# Shaping a minibinder against an Hpt domain

The starting design is a helical minibinder of 67 residues, modelled against an Hpt domain-containing protein from Verrucomicrobiota.

Target sequence: MSTDTPIDPEAIENLRALNPDDDDAFLKDIIGIFLEDTPQRIAELKQCLVSYDQPKFTRAAHSIKGSASNLGASLVRSVAEQIEHQSRNSGLGEMEPFIQKLESEFAVAKAELDRIAGL

Starting design: SRERAQRIAYRQALAFAADEPEDSEEDVEEAMENPEEVAEELLASEEYKDNPVQRRLLRRIAELLSQ

Predicted starting complex, target first:
């Protein structure tokens, strides 16, 4: 799998511009929130498959799509968007491969975000 | 620039809340004219209760525009 640009650098620069001259403290704060929250949303997706809670499943995918967009995690955003649209329109059938893909793309994004944040 | 970054962040937040693509610069201009009010309304919405990244961004944008 390619690993060349899992995080859009323009998105990172836009985040830096919101609080410049702080040694990237704000950017690191946003990255930290994303890296902590996304696994929780993914766990929620899995729980909703067990409980058959389609509206909550779709909202969790929607949340991942939004936060990934803010971080420039374009492949995470794209998979989350597919999960959201498919669950909204067709229900929760056969979602496990999509969730596995989402987990894979998040791991790639996490590695790059760790590097950007100096971890 | 900071203003461009603020506009992009508001555009993304408004599109996220509306669950639709960004479509109007007028909506962004209204948000930037009343940033704290718009941020408070968005932060109170159900869409943002489980989205801490966007909540943190909205609060920062409102702080910058209120200075």
């Amino acid at each position: 799998m390619s690993t060349d640009t899992p995080i859009d650098p323009e998105a990172i620069e836009n985040l830096r511009a919101l609080n410049p001259d702080d040694d990237d403290a704000f950017l690191k704060d946003i990255i930290g929130i994303f890296l902590e929250d996304t696994p929780q949303r993914i766990a929620e997706l899995k729980q909703c498959l067990v409980s058959y809670d389609q509206p909550k499943f779709t909202r969790a995918a929607h949340s991942i799509k939004g936060s990934a967009s803010n971080l420039g995690a374009s492949l995470v955003r794209s998979v989350a968007e597919q999960i959201e649209h498919q669950s909204r329109n067709s229900g929760l059938g056969e979602m496990e491969p999509f969730i596995q893909k989402l987990e894979s793309e998040f791991a790639v994004a996490k590695a790059e975000l760790d590097r950007i944040a100096g971890l | 620039s900071r203003e461009r970054a603020q506009r992009i962040a508001y555009r993304q937040a408004l599109a996220f809340a509306a669950d639709e693509p960004e479509d109007s610069e007028e909506d962004v201009e209204e948000a930037m004219e009343n940033p704290e009010e718009v941020a408070e309304e968005l932060l109170a919405s159900e869409e943002y209760k489980d989205n801490p990244v966007q909540r943190r961004l909205l609060r920062r944008i409102a702080e910058l525009l209120s200075q």

Every structure and outcome here comes from computation, and none has been confirmed by experiment.

The binder rests on the target mainly through two helices. Helix 4 lays V53, R56 and L57 across a hydrophobic patch formed by the target's F26, I30, I33 and F34. Helix 1 runs from the target's E10, past N70, to H62. Each variant below adds one mutation to the incumbent, the best design so far, and is judged against it.

## The helices and the loops beside them

The first mutation is F16->Q in helix 1, where the phenylalanine lies against the target's H62, S63 and G66 and makes a backbone hydrogen bond to H62. The sequence containing it is predicted to bind with about the same tightness, so the starting design stays. Glutamine keeps the backbone bond and adds hydrogen bonds to H62, but gives up S63 and G66, while binder Q54 loses its bond to target N70. The gains and losses may cancel.

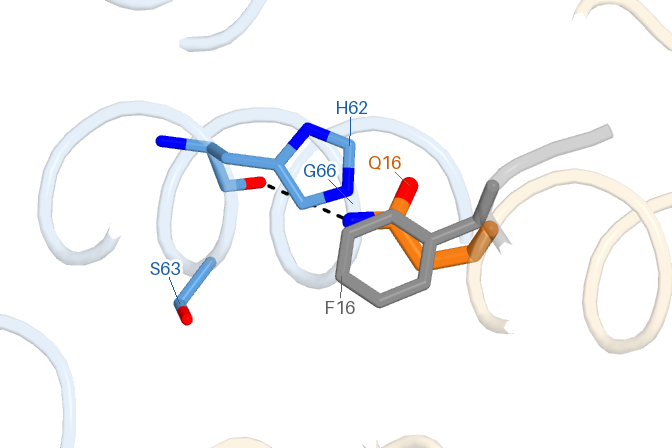
F16->Q, with the old side chain in gray, the new one in orange and the target's H62, S63 and G66 in blue. The close-ups each come from a single predicted structure, whose polar contacts are dashed; some don't hold up in repeat predictions, and the text doesn't count them.

P52->H modifies the start of helix 4, where proline touches the target's I33 and D37. Predicted affinity holds steady, and proline is kept. Histidine touches only D37, which suggests that the contact with I33 is dispensable at this position.

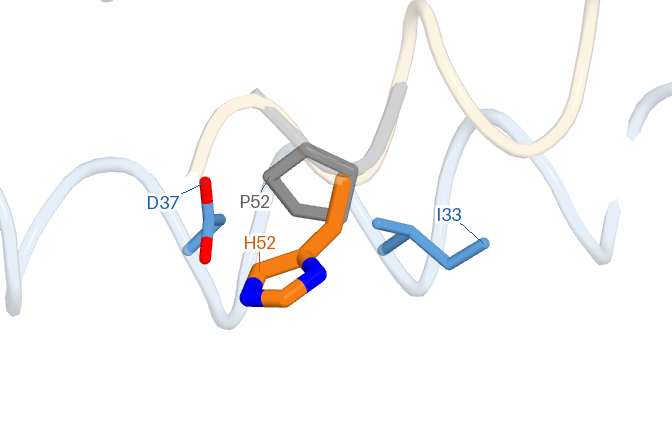
P52->H beside the target's I33 and D37.

D23->V replaces a loop aspartate that has no lasting contact with the target. Modelled binding after this mutation is stronger, and the variant becomes the incumbent. Valine makes no lasting contact either, but binder N51 now rests against target S63 and hydrogen-bonds to it. The effect is probably indirect: removing a charge from an acidic stretch may alter how the binder settles.

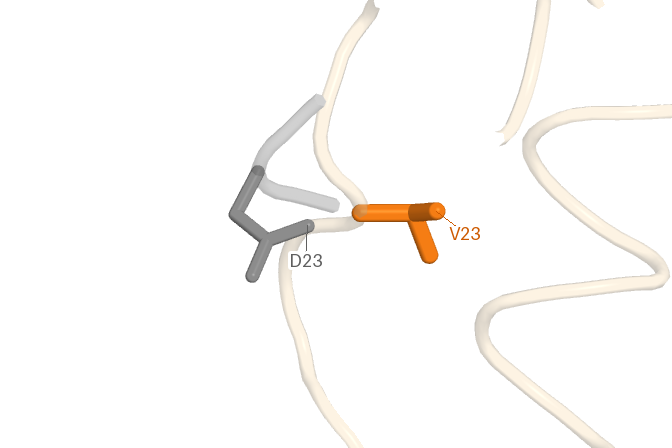
D23->V, with no target residue near enough to be drawn.

N51->E changes that same loop asparagine, whose only partner is the target's S63. As long as it is included, the binder is expected to outbind the incumbent, so it is carried forward. Glutamate retains the S63 contacts and forms salt bridges with the target's R41 and R59. Nearby, binder E47 engages R59, and the backbone of binder D50 bonds to R41, though binder A5 and Q54 lose contacts elsewhere. A longer polar side chain seems to fit this site better, but this variant cannot separate length from charge.

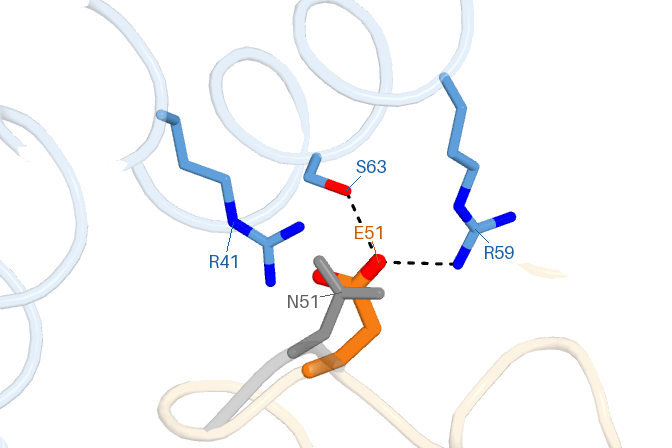
N51->E among the target's R41, R59 and S63.

A5->V enlarges a helix 1 residue that sits against the target's N14 and L18. This variant of the incumbent is computed to be about equally effective, and alanine remains. Valine also reaches the target's A17, while binder E47 loses its salt bridge to target R59. There appears to be room for a branched side chain, with little net reward.

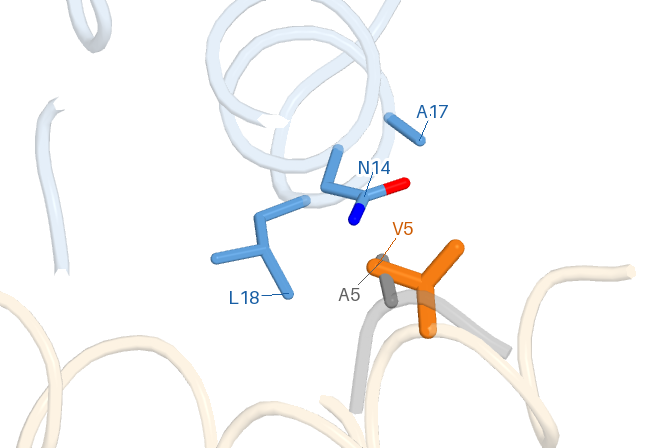
A5->V against the target's N14, A17 and L18.

Y48->F removes the hydroxyl from a loop tyrosine that does not consistently touch the target. The sequence containing it binds more tightly in the prediction and takes over as incumbent. Phenylalanine also stays off the target, although binder V53 gains a contact with target N70. A subtle shift of the loop is possible, but the contacts do not explain the gain.

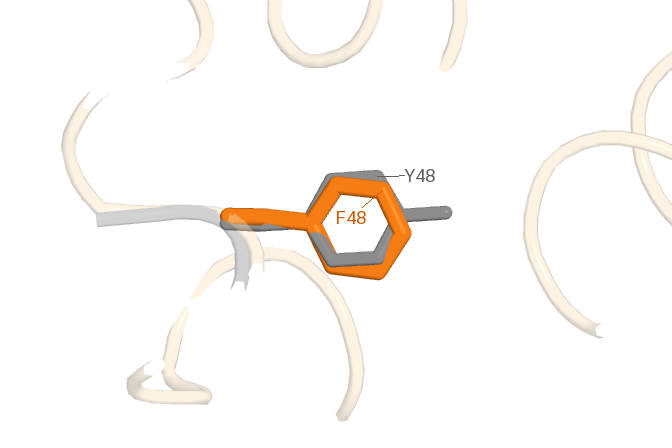
Y48->F, with no target residue close enough to show.

## Polar contacts around the hydrophobic patch

R4->K exchanges one positive residue for another in helix 1, where arginine forms a salt bridge with the target's E10. Computed affinity stays level, so arginine is retained. Lysine makes the same bridge, suggesting that either long, basic side chain can serve.

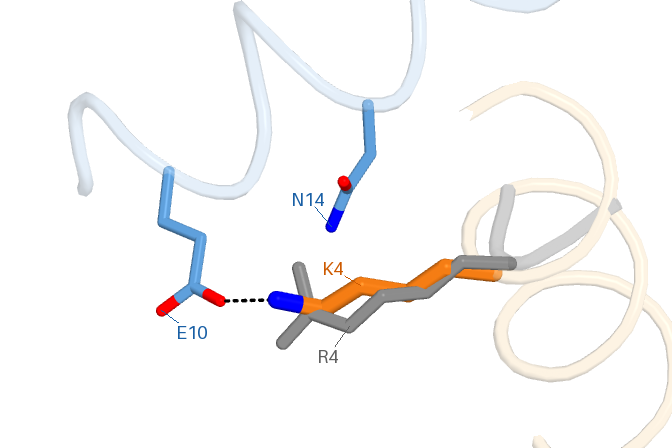
R4->K near the target's E10 and N14.

E51->A cuts back the loop glutamate that pairs with the target's R41 and R59 and bonds to S63. Predicted binding after this mutation is weaker, and glutamate stays. Alanine holds none of these contacts, and hydrogen bonds from binder Q12, D50 and R60 disappear as well. A methyl group presumably lacks both the reach and the polarity to tie this loop to the target.

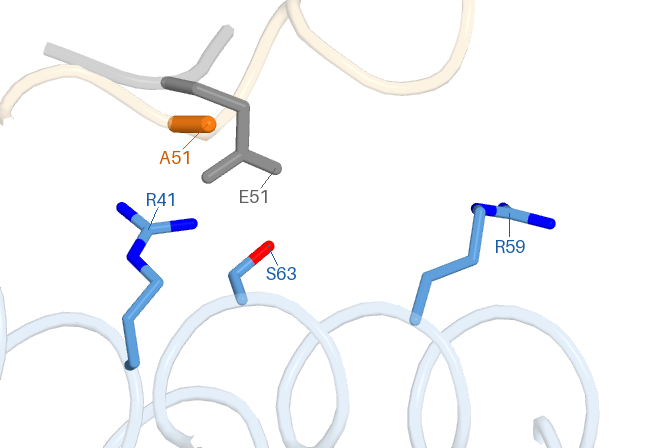
E51->A with the target's R41, R59 and S63.

Q12->T shortens a helix 1 residue that hydrogen-bonds to the target's N70 and to the backbone of its S69. With threonine included, the binder is expected to underperform the incumbent, so the mutation is dropped. Threonine only grazes those residues, and binder V53 loses its contact with N70. The likely lesson is that polarity alone is insufficient: threonine carries its hydroxyl too near the helix to stand in for glutamine's amide.

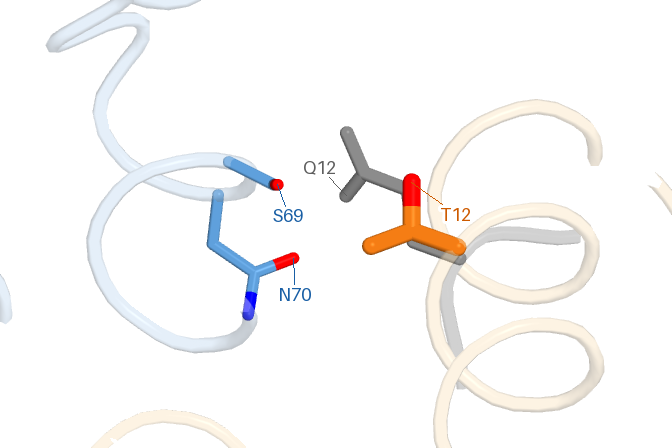
Q12->T facing the target's S69 and N70.

## Helix 4 and the loop contacts along the rim

I61->L moves the branch point of a helix 4 side chain that has no regular partner on the target. The variant is a stronger predicted binder and becomes the incumbent. Leucine just brushes the target's L18, and binder R60 now leans on that residue too. Meanwhile, binder L64 parts from L18, and binder V53 from target N70. With so little direct contact, the benefit may come from how the helix seats, or from leucine's greater preference for helices.

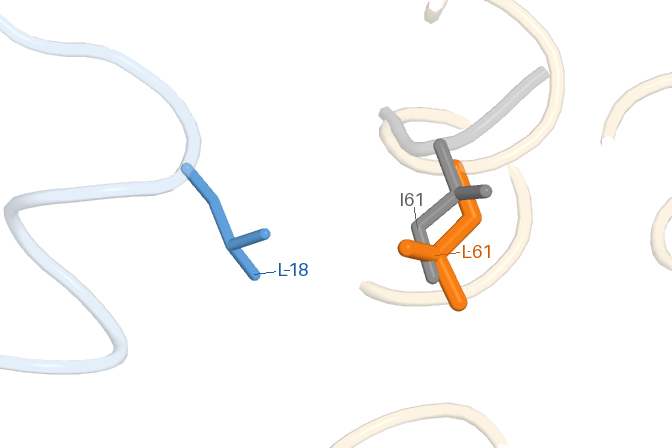
I61->L near the target's L18.

D19->N neutralizes a loop aspartate that touches the target's H62 and forms a salt bridge with R88, but also lies near the negative charge of target E84. The resulting sequence is modelled to bind about as tightly as before, so aspartate stays. Asparagine keeps the H62 contact and trades the bridge for a hydrogen bond to target K65. Relief from repulsion plausibly offsets the lost attraction.

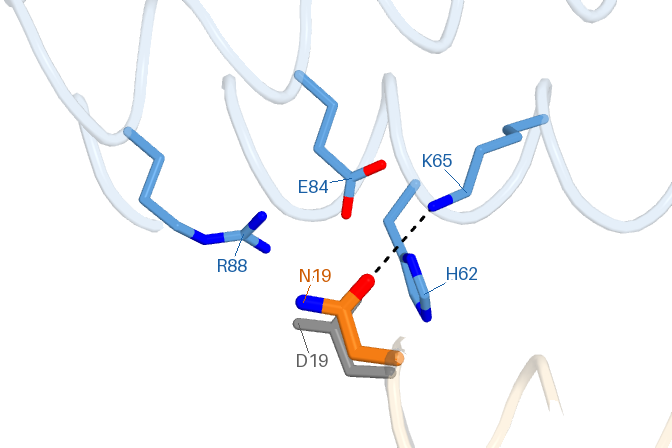
D19->N among the target's H62, K65, E84 and R88.

V53->Y puts a large aromatic ring in helix 4, where valine nestles against the target's I33, F34 and S67. Predicted affinity falls, and valine is kept. Tyrosine retains those neighbours and adds the target's I30, N70 and L71, with hydrogen bonds to N70 and the L71 backbone. However, binder Q12 loses its bonds to target S69, and binder E51 no longer presses against target S63. The ring may wedge the surfaces out of register, so that local gains come at a cost elsewhere.

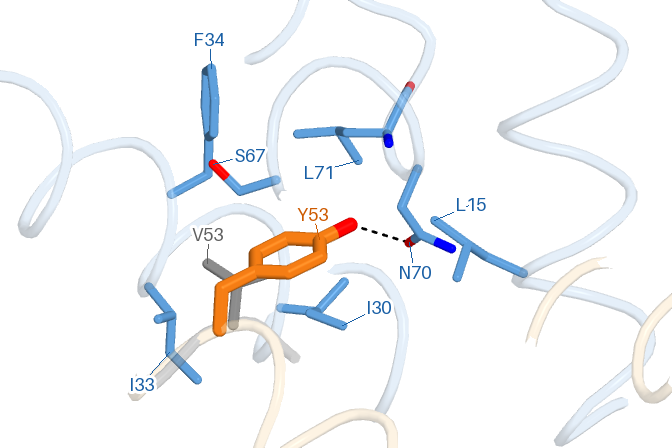
V53->Y amid target residues including I30, I33, F34, S67, N70 and L71.

D19->S places a small, neutral side chain where aspartate meets the target's H62 and R88, close to E84. Computed binding after this mutation is about the same, and the incumbent stands. Serine makes only glancing contact with H62 and no salt bridge. Together with the asparagine variant, this suggests that aspartate contributes little on balance among these mixed charges.

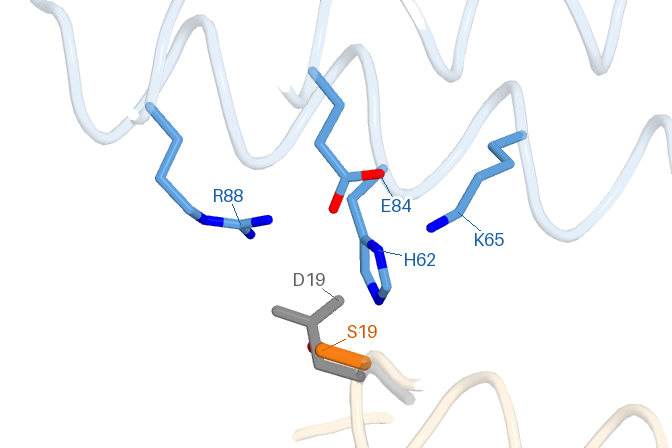
D19->S with the target's H62, K65, E84 and R88.

E51->Q keeps the length but removes the charge of the glutamate that contacts the target's R41, R59 and S63. With it included, the binder is predicted to track the incumbent closely, and glutamate remains. Glutamine loses the salt bridges yet still lies against S63 and hydrogen-bonds to it. Since asparagine and alanine each rank below glutamate, length combined with hydrogen bonding probably matters more here than charge.

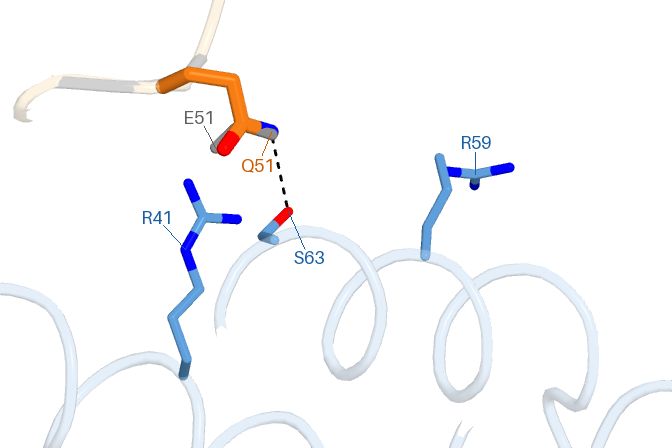
E51->Q beside the target's R41, R59 and S63.

L57->Q introduces an amide in helix 4, where leucine lies against the target's F26, I30 and N70. This variant is a weaker binder in the model and is set aside. Glutamine touches the target's L18 and hydrogen-bonds to N70 but leaves F26 and I30, while binder Q12 loses hydrogen bonds to target S69 and N70. The amide likely covers the hydrophobic patch poorly, and it may compete with Q12 for N70.

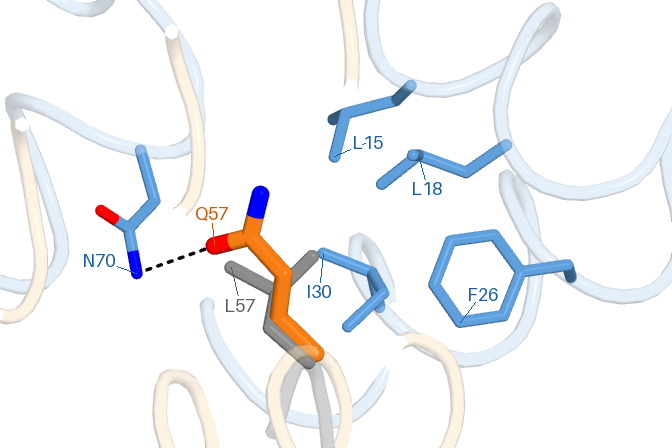
L57->Q among the target's L15, L18, F26, I30 and N70.

L65->A trims a leucine near the end of helix 4 that has no persistent contact with the target. The sequence containing it is predicted to bind more tightly, and the mutation is adopted. Alanine has no persistent contact either. It may help by reducing hydrophobic bulk while still favoring a helix, but the contacts offer no explanation.

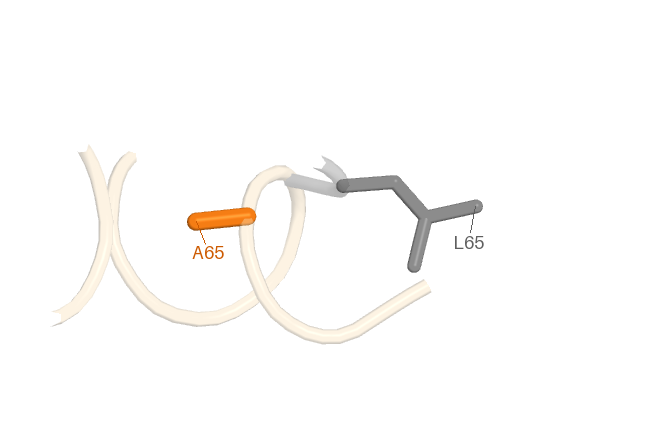
L65->A, with no target residue near enough to appear.

## What this target wants from a binder

The best design carries D23->V, Y48->F, N51->E, I61->L and L65->A. Its predicted binding is far better than that of the starting design, and its interface is modelled with confidence.

Final design: SRERAQRIAYRQALAFAADEPEVSEEDVEEAMENPEEVAEELLASEEFKDEPVQRRLLRRLAELASQ

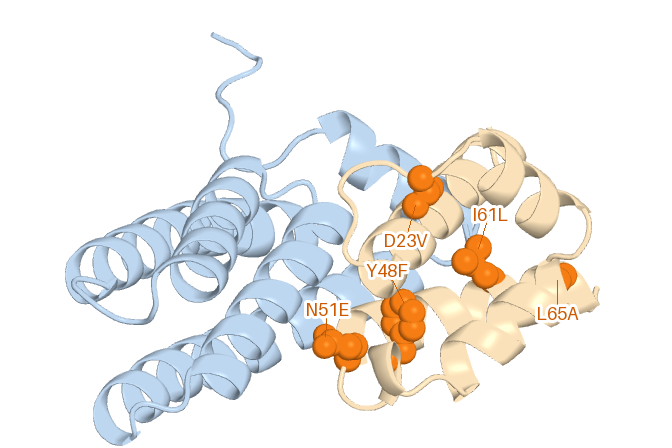
The whole final complex, with the target in pale blue, the binder in pale orange and the side chains that differ from the start as orange spheres.

The predictions favor aliphatic side chains of modest size on the target's hydrophobic patch: a compact valine at binder position 53 against I33 and F34, and a leucine at 57 against F26 and I30. Beside that patch, they favor polar side chains with enough reach. Glutamine at binder position 12 spans the gap to the target's S69 and N70, and either glutamate or glutamine at 51 suits the site around the target's S63. The changes to avoid are a bulky ring at 53, a polar amide at 57, and short side chains at 12 or 51.

Binder positions 4, 5, 16, 19 and 52 tolerate the replacements tried, with no clear predicted gain. Positions with little or no direct contact also deserve attention: the predictions favor valine at 23, phenylalanine at 48, leucine at 61 and alanine at 65, perhaps because they influence how the binder presents the residues that carry the interface.